Side-chain replacements in a minibinder against muconolactone Delta-isomerase

The target is muconolactone Delta-isomerase from Actinomycetota.

Target sequence: MPEFLVHIEIVWPPGRDDEQEREEIFAAELLQGQRLAGAGHLRRLWRIPGRWANWSLYDVPDATVLHEALTSLPLHPWMDIQVHPLAEHPNDPRALGIDPPAPAKETS

Starting binder sequence: SKSISELADELIAALVAKLVKKYRKEVKKRAEEEGLTPEEIEMRVIEGAEKFFAILQKNRPEIEAFVKKLVEEAQ

Structure prediction before any mutation:
Amino acid sequence: MPEFLVHIEIVWPPGRDDEQEREEIFAAELLQGQRLAGAGHLRRLWRIPGRWANWSLYDVPDATVLHEALTSLPLHPWMDIQVHPLAEHPNDPRALGIDPPAPAKETS
Amino acid sequence: SKSISELADELIAALVAKLVKKYRKEVKKRAEEEGLTPEEIEMRVIEGAEKFFAILQKNRPEIEAFVKKLVEEAQ
Repeated sequence: MPEFLVHIEIVWPPGRDDEQEREEIFAAELLQGQRLAGAGHLRRLWRIPGRWANWSLYDVPDATVLHEALTSLPLHPWMDIQVHPLAEHPNDPRALGIDPPAPAKETS
Repeated sequence: SKSISELADELIAALVAKLVKKYRKEVKKRAEEEGLTPEEIEMRVIEGAEKFFAILQKNRPEIEAFVKKLVEEAQ
């Protein structure tokens, strides 16, 4: 199944900080993210330090399903999104059946 | 009608939203004392909301059980 590396930054417009719906939208965002994870679509999520931004790894059948997943997020109107489709690489260790060894204990 | 899981989702979302509102007020009071920028205030609130959500999701089985009891007793 194709993978997509997605960068998202939230750009909240001026003058909306005091709207009651902000907290409700954000709670709904967190819940929708969990639903996407439970569906097997959102595989990984990383915080970018110091920013309201993240990298995420999506595992979805195609770009149309990715689009539906991203637009289902309540914060989508305020997202700056970059999508990086990933192709299979013939030297991918997983494609070669190679499991990574445990990290070396005494290397630093 | 909604499933127990869907009702639990709504309860969790409502609780996160209310807890975030209360927490934002607390962060804003500290912002005046600590000289926090608007960006620092927002990041603290966001991180708090993420923590509230994580705690609620860790306890989801108990939340679903409670929702189920409420629905059954309301009938």

All structures and binding effects described here are computed, not measured.

Round 1 makes the binder replacements D9Y+V16I. One would expect this variant to bind more weakly than the starting design, which remains the current lead. Binder D9 lies against target L31 and forms a salt bridge with R35, while binder V16 rests on target A27. The variant cannot be placed reliably on the target. Tyrosine lacks the charge needed for the bridge, which may contribute.

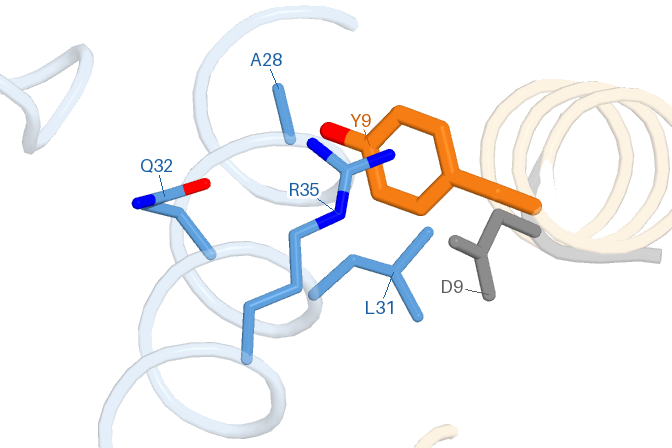
Binder D9Y near target L31 and R35, with the old side chain gray, the new one orange and target residues blue. Each close-up shows one of several predicted models, with close polar atoms joined by dashes; only those that persist from model to model count as bonds in the text.

In round 2, with K21Y+M43E introduced, predicted affinity falls. Binder K21 touches target E23, and binder M43 lies against target R51 and W52. The new binding geometry is uncertain, but losing a positive charge beside a glutamate and placing a carboxylate against tryptophan could both be costly.

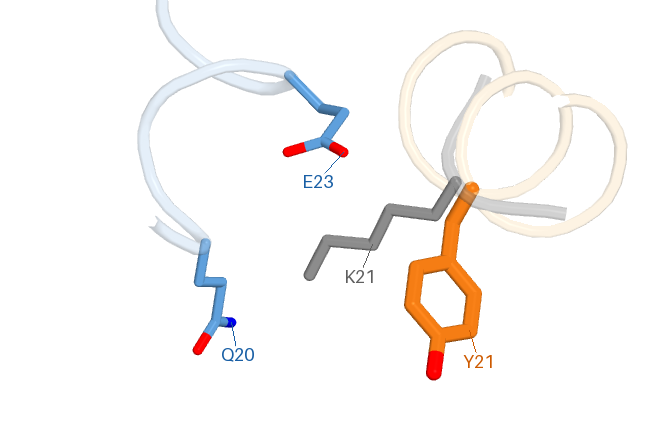
Binder K21Y, laid onto the earlier design's pose, near target Q20 and E23.

Round 3 applies V16W+K21H+M43Q, which is predicted to be detrimental to binding. The original side chains meet target A27, E23 and the R51/W52 pair, respectively, and no dependable complex emerges for the variant. Tryptophan may be too bulky where valine sits against the target helix, although its effect is not isolated.

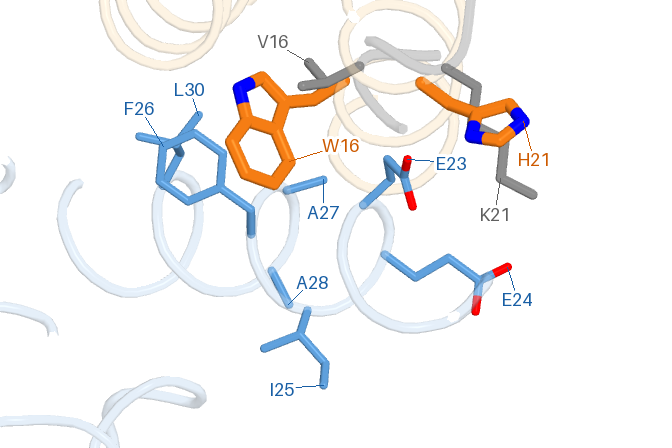
Binder V16W+K21H, laid onto the earlier design's pose, near target E23, F26 and A27.

With A17N+R24D in place in round 4, modelled binding is weaker than for the current lead. Binder A17 touches target E24, and binder R24 bridges to target E23 while lying close to the positive R22. Aspartate would relieve that like-charge pairing but could repel E23, an inference from chemistry because the variant's contacts are unresolved.

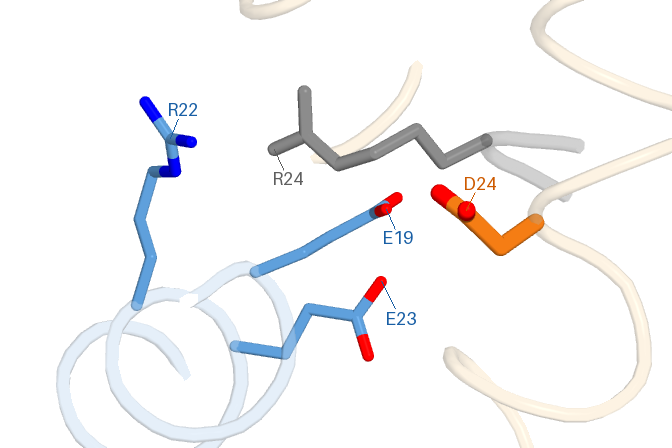
Binder R24D beside target E19, R22 and E23.

After M43E+A49E in round 5, the binder is predicted to bind more loosely. Binder M43 covers target R51 and W52, and binder A49 meets target F26. No trustworthy arrangement is found for the variant. Both replacements bring charge to aromatic surfaces, where shedding water from a carboxylate is probably expensive.

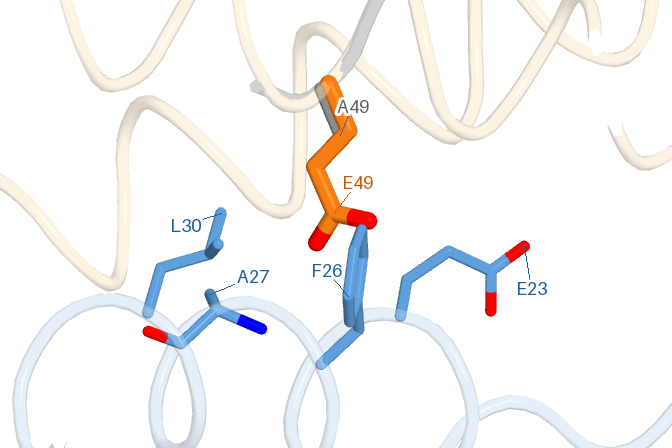
Binder A49E, laid onto the earlier design's pose, near target F26, A27 and L30.

In round 6, A13E+K21R boosts predicted affinity, and the variant becomes the current lead. Binder A13 only grazes target A27 and L31, whereas E13 rests against A27 and A28. Binder R21 keeps the lysine's contact with target E23, adds a salt bridge to it and reaches Q20. Greater reach at either position may explain the gain.

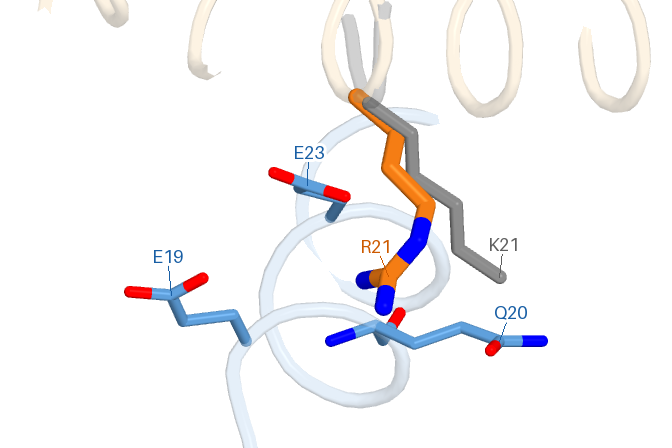
Binder K21R beside target E19, Q20 and E23.

Round 7 introduces E13P+A17V+F53V. One would expect far weaker binding than for the current lead. Binder E13 and A17 normally meet the target helix at A27/A28 and E24, while binder F53 spans target L30, L31 and Q34. The variant has no well-defined placement. Proline may distort the binder's first helix here, and valine offers much less surface than phenylalanine.

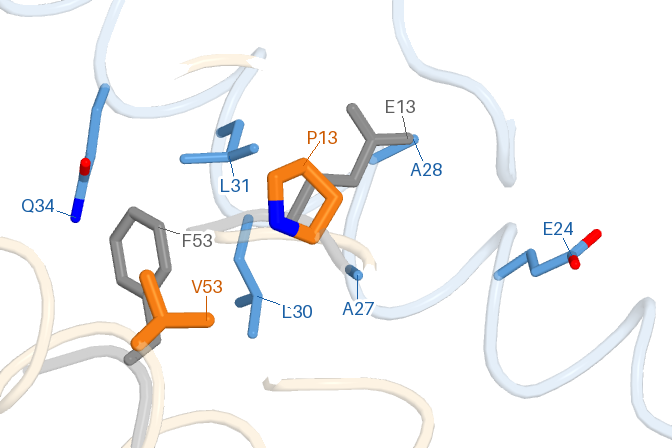
Binder E13P+F53V near target A27, A28, L30, L31 and Q34.

With A17H+F53L introduced in round 8, computed affinity drops sharply. The contacts of binder A17 with target E24, and of binder F53 with target L30, L31 and Q34, give way to an uncertain interface. Histidine may crowd a close approach between helices, and leucine, though hydrophobic, may not substitute for a flat ring.

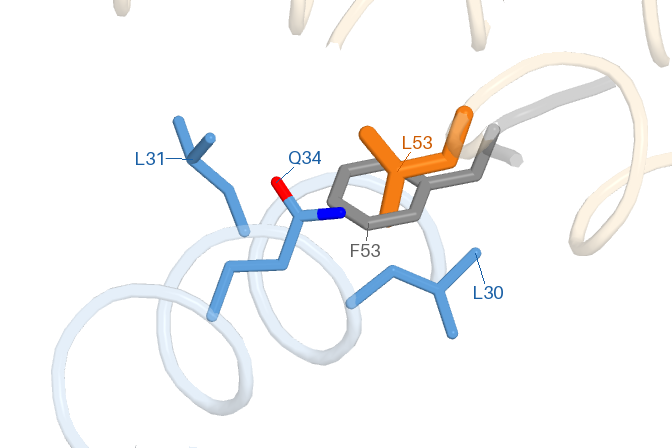
Binder F53L beside target L30, L31 and Q34.

In round 9, V16I+F53Y is predicted to impair binding. Binder I16 touches target A27 as valine does. Binder Y53 retains target L30 and Q34 and hydrogen bonds to the L30 backbone, but loses L31. Elsewhere, binder E13 picks up target L31, while binder A17 and R21 leave target E24 and Q20. The hydrogen bond apparently does not compensate for the altered packing.

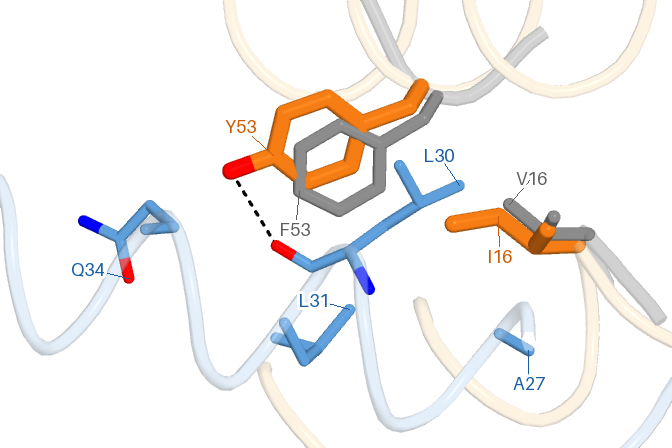
Binder V16I+F53Y near target A27, L30, L31 and Q34.

With A17G+R21A in round 10, binding is expected to be much weaker than for the current lead. Glycine removes the methyl group that meets target E24, and alanine cannot reproduce the arginine's contact with target Q20 or its bridge to E23. The variant cannot be positioned with confidence, but these losses and glycine's tendency to loosen helices are plausible causes.

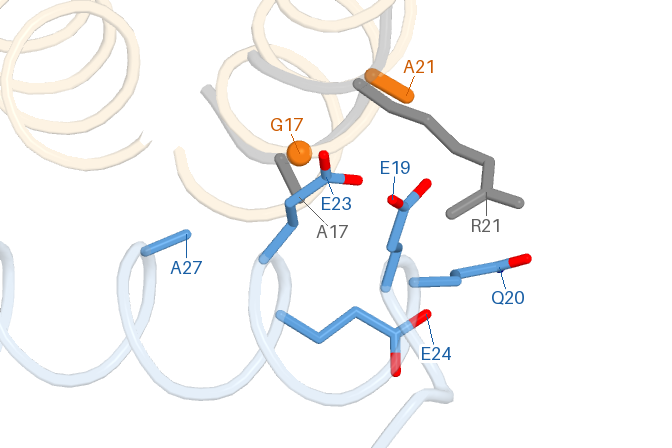
Binder A17G+R21A near target Q20, E23 and E24.

After M43Q+I46V+F53Y in round 11, the binder is expected to bind far more loosely. These positions on its second helix cover target R51/W52, F26/W52 and L30/L31/Q34, respectively. No reliable new contacts can be assigned. Shortening one side chain and making two more polar may erode this largely hydrophobic face.

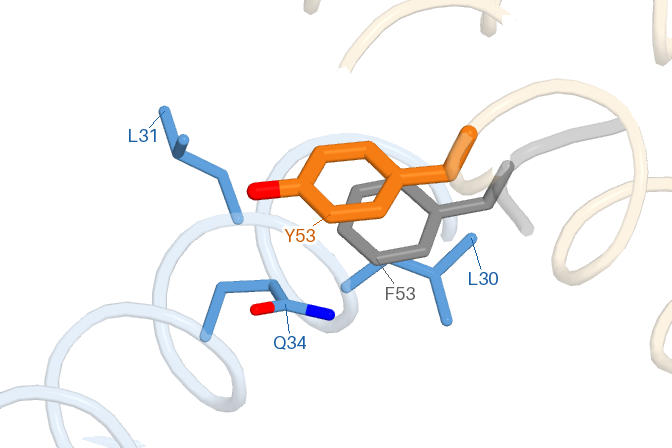
Binder F53Y beside target L30, L31 and Q34.

In round 12, D9E+R24L severely compromises predicted affinity. Binder D9 bridges to target R35, and binder R24 touches target E19 and bridges to E23. The variant's geometry is unresolved. Glutamate preserves the charge at position 9 whereas leucine removes it at 24, making the latter the more obvious suspect, though neither is tested alone.

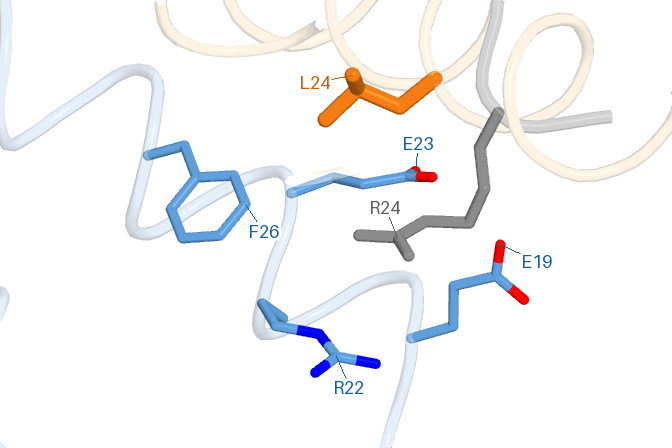
Binder R24L near target E19, R22, E23 and F26.

Round 13 makes D9N+V16L+F53N. One would expect this variant to bind much more weakly than the current lead. It yields no convincing complex. Neutral N9 cannot keep the salt bridge to target R35, L16 changes the shape facing target A27, and small, polar N53 seems poorly suited to target L30 and L31.

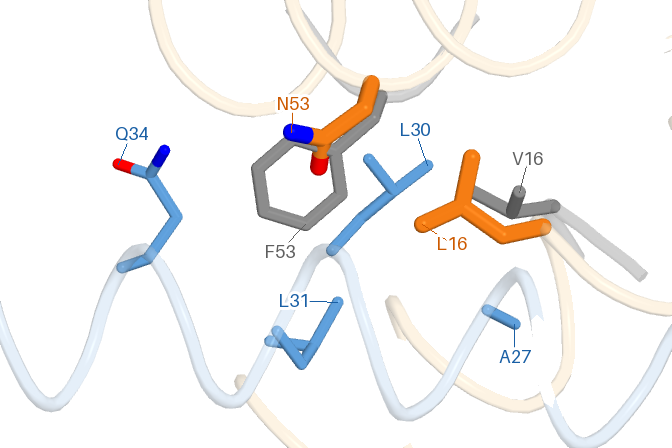
Binder V16L+F53N near target A27, L30, L31 and Q34.

With R24E+M43R introduced in round 14, modelled affinity falls steeply. Glutamate replaces the salt-bridge partner of target E23, and arginine replaces the methionine beside target R51 and W52. Like charges could therefore meet at both sites, although the predicted structure is too uncertain to show this.

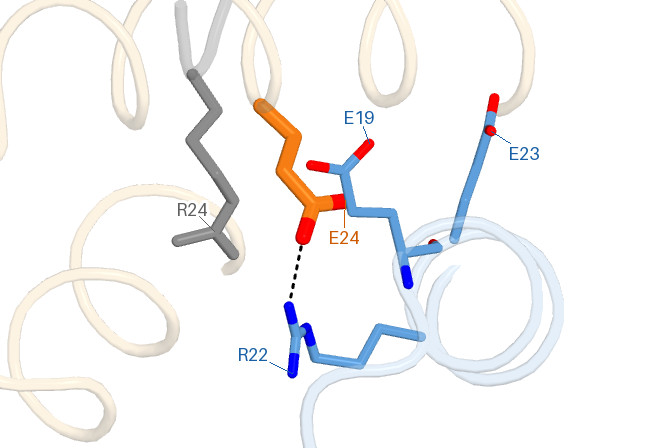
Binder R24E beside target E19, R22 and E23.

Round 15 applies A17P+V20T+E73K, which is predicted to be strongly beneficial, and all three replacements enter the current lead. Binder P17 extends the alanine's contact with target E24 to E23 and A27. Binder T20 touches target E23 as valine does, and binder E13 gains target L31. Binder position 73 makes no persistent contact before or after. The compact proline ring may fit well here, but the contacts do not establish which replacement produces so large a gain.

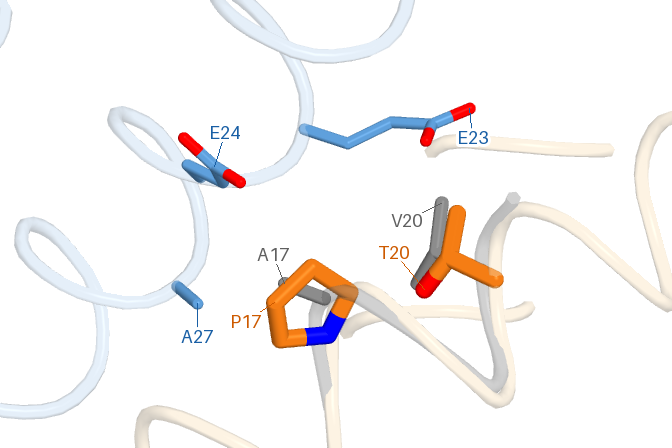
Binder A17P+V20T near target E23, E24 and A27.

With E13M+F53H in place in round 16, computed binding is weaker than for the current lead. Binder position 13 shifts from target A28 and L31 to A27 and A28. Binder H53 keeps target L30 and Q34 but also loses L31, and binder M43 leaves target G50. Reduced coverage of the hydrophobic L31 is a plausible explanation.

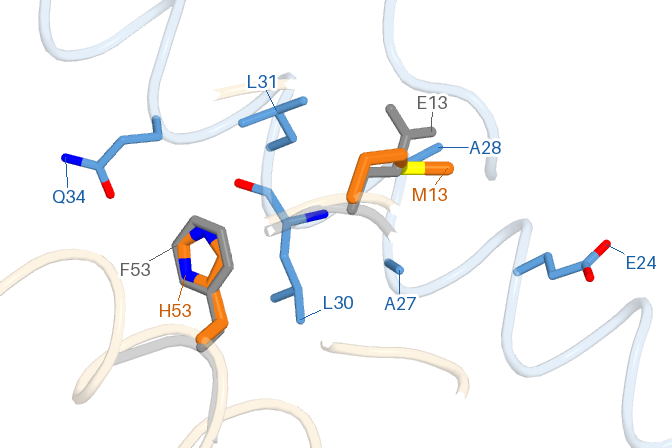
Binder E13M+F53H near target A27, A28, L30, L31 and Q34.

After P17L+F53Y in round 17, the binder is predicted to hold the target much more loosely. Binder L17 keeps target E23 and E24 but loses A27, while binder Y53 retains the phenylalanine's partners and hydrogen bonds to the target L30 backbone. Binder R21 gains a hydrogen bond to the target Q20 backbone, binder R24 takes over from T20 in packing against target E23, and binder M43 leaves target G50. These mixed changes do not readily explain the size of the loss.

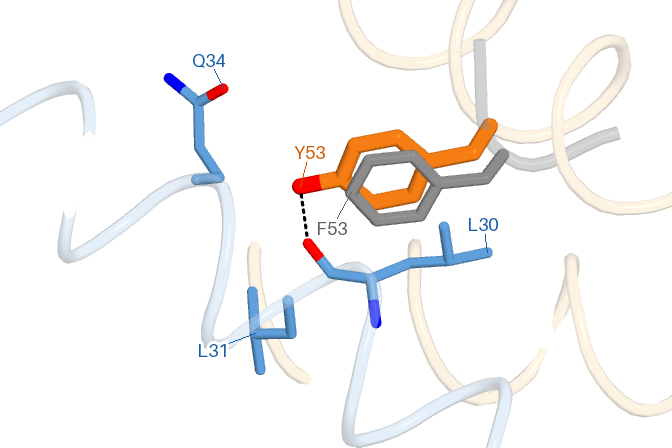
Binder F53Y near target L30, L31 and Q34.

In round 18, R21D+I46W leaves predicted affinity about the same, and the current lead is retained. Binder W46 reaches beyond target F26 and W52 to E29, L30 and L75, and binder E42 settles against target W12, R22 and W52. Binder D21, however, loses target Q20 and exchanges the bridge to E23 for a like-charge approach. Binder E13, M43 and A49 also lose target A28, G50 and F26, respectively. Broader packing and poorer electrostatics may cancel.

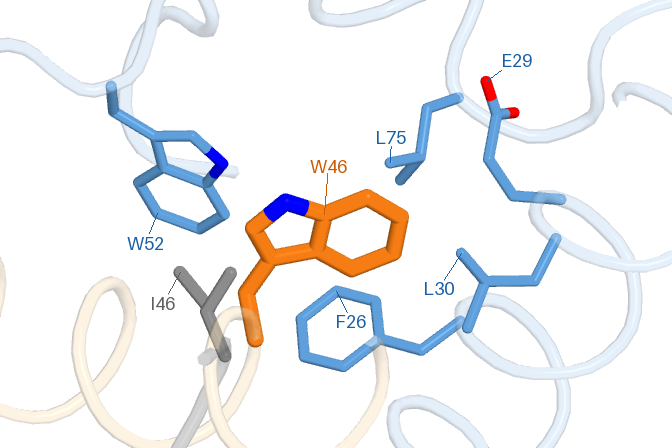
Binder I46W among target F26, E29, L30, W52 and L75.

Round 19 introduces P17A+I46Y. One would expect tighter binding, and the variant becomes the current lead. Binder Y46 adds target E29, L30 and L75 to F26 and W52, and binder E42 again settles against target W12, R22 and W52, this time with binder R21 preserved. Binder A17 keeps target E23 and E24 but loses A27; binder R24 leaves target E19, and binder M43 leaves target G50 and R51. The aromatic packing probably outweighs these losses, although the two replacements are not separated.

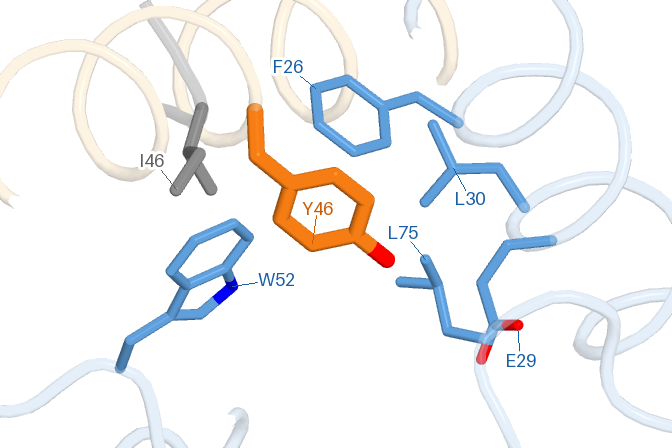
Binder I46Y among target F26, E29, L30, W52 and L75.

The best design overall is the round 19 variant, which carries A13E+V20T+K21R+I46Y+E73K and is predicted to bind far more tightly than the start.

Its sequence is: SKSISELADELIEALVAKLTRKYRKEVKKRAEEEGLTPEEIEMRVYEGAEKFFAILQKNRPEIEAFVKKLVEKAQ

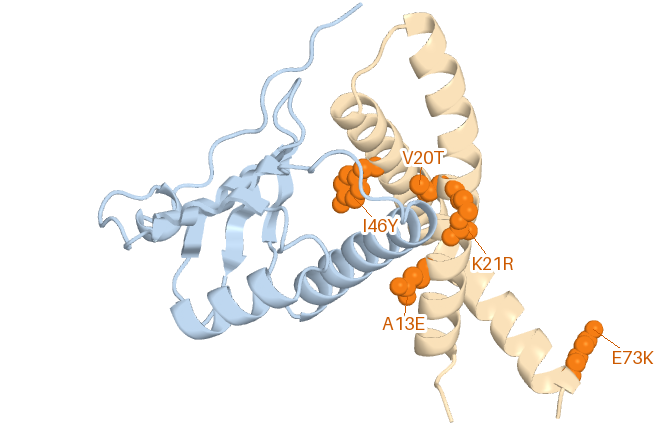
The whole final complex, with the target pale blue, the binder pale orange and side chains that differ from the start as orange spheres.

The predictions favor a binder whose second helix supplies aromatic and hydrophobic surface. Tyrosine at position 46 covers the target patch around F26, L30, W52 and L75, methionine at 43 lies against target W52, and phenylalanine at 53 spans target L30, L31 and Q34. Every variant replacing binder M43 or F53 fares worse, though always alongside other replacements. On the first helix, the favored designs meet the target with glutamate at 13 and compact side chains nearby: valine at 16, alanine or proline at 17, and threonine at 20.

Around this core, the predictions favor complementary charges. In the best design, binder R21, R24 and K28 pair with target E24, E23 and E19, respectively, binder E42 pairs with target R22, and binder E47 and E50 pair with target R47. As far as combined replacements allow a judgment, the binder should avoid acidic residues at 21 and 24, charge at 43 and 49, bulkier side chains at 16, glycine or large side chains at 17, and loss of the phenylalanine at 53.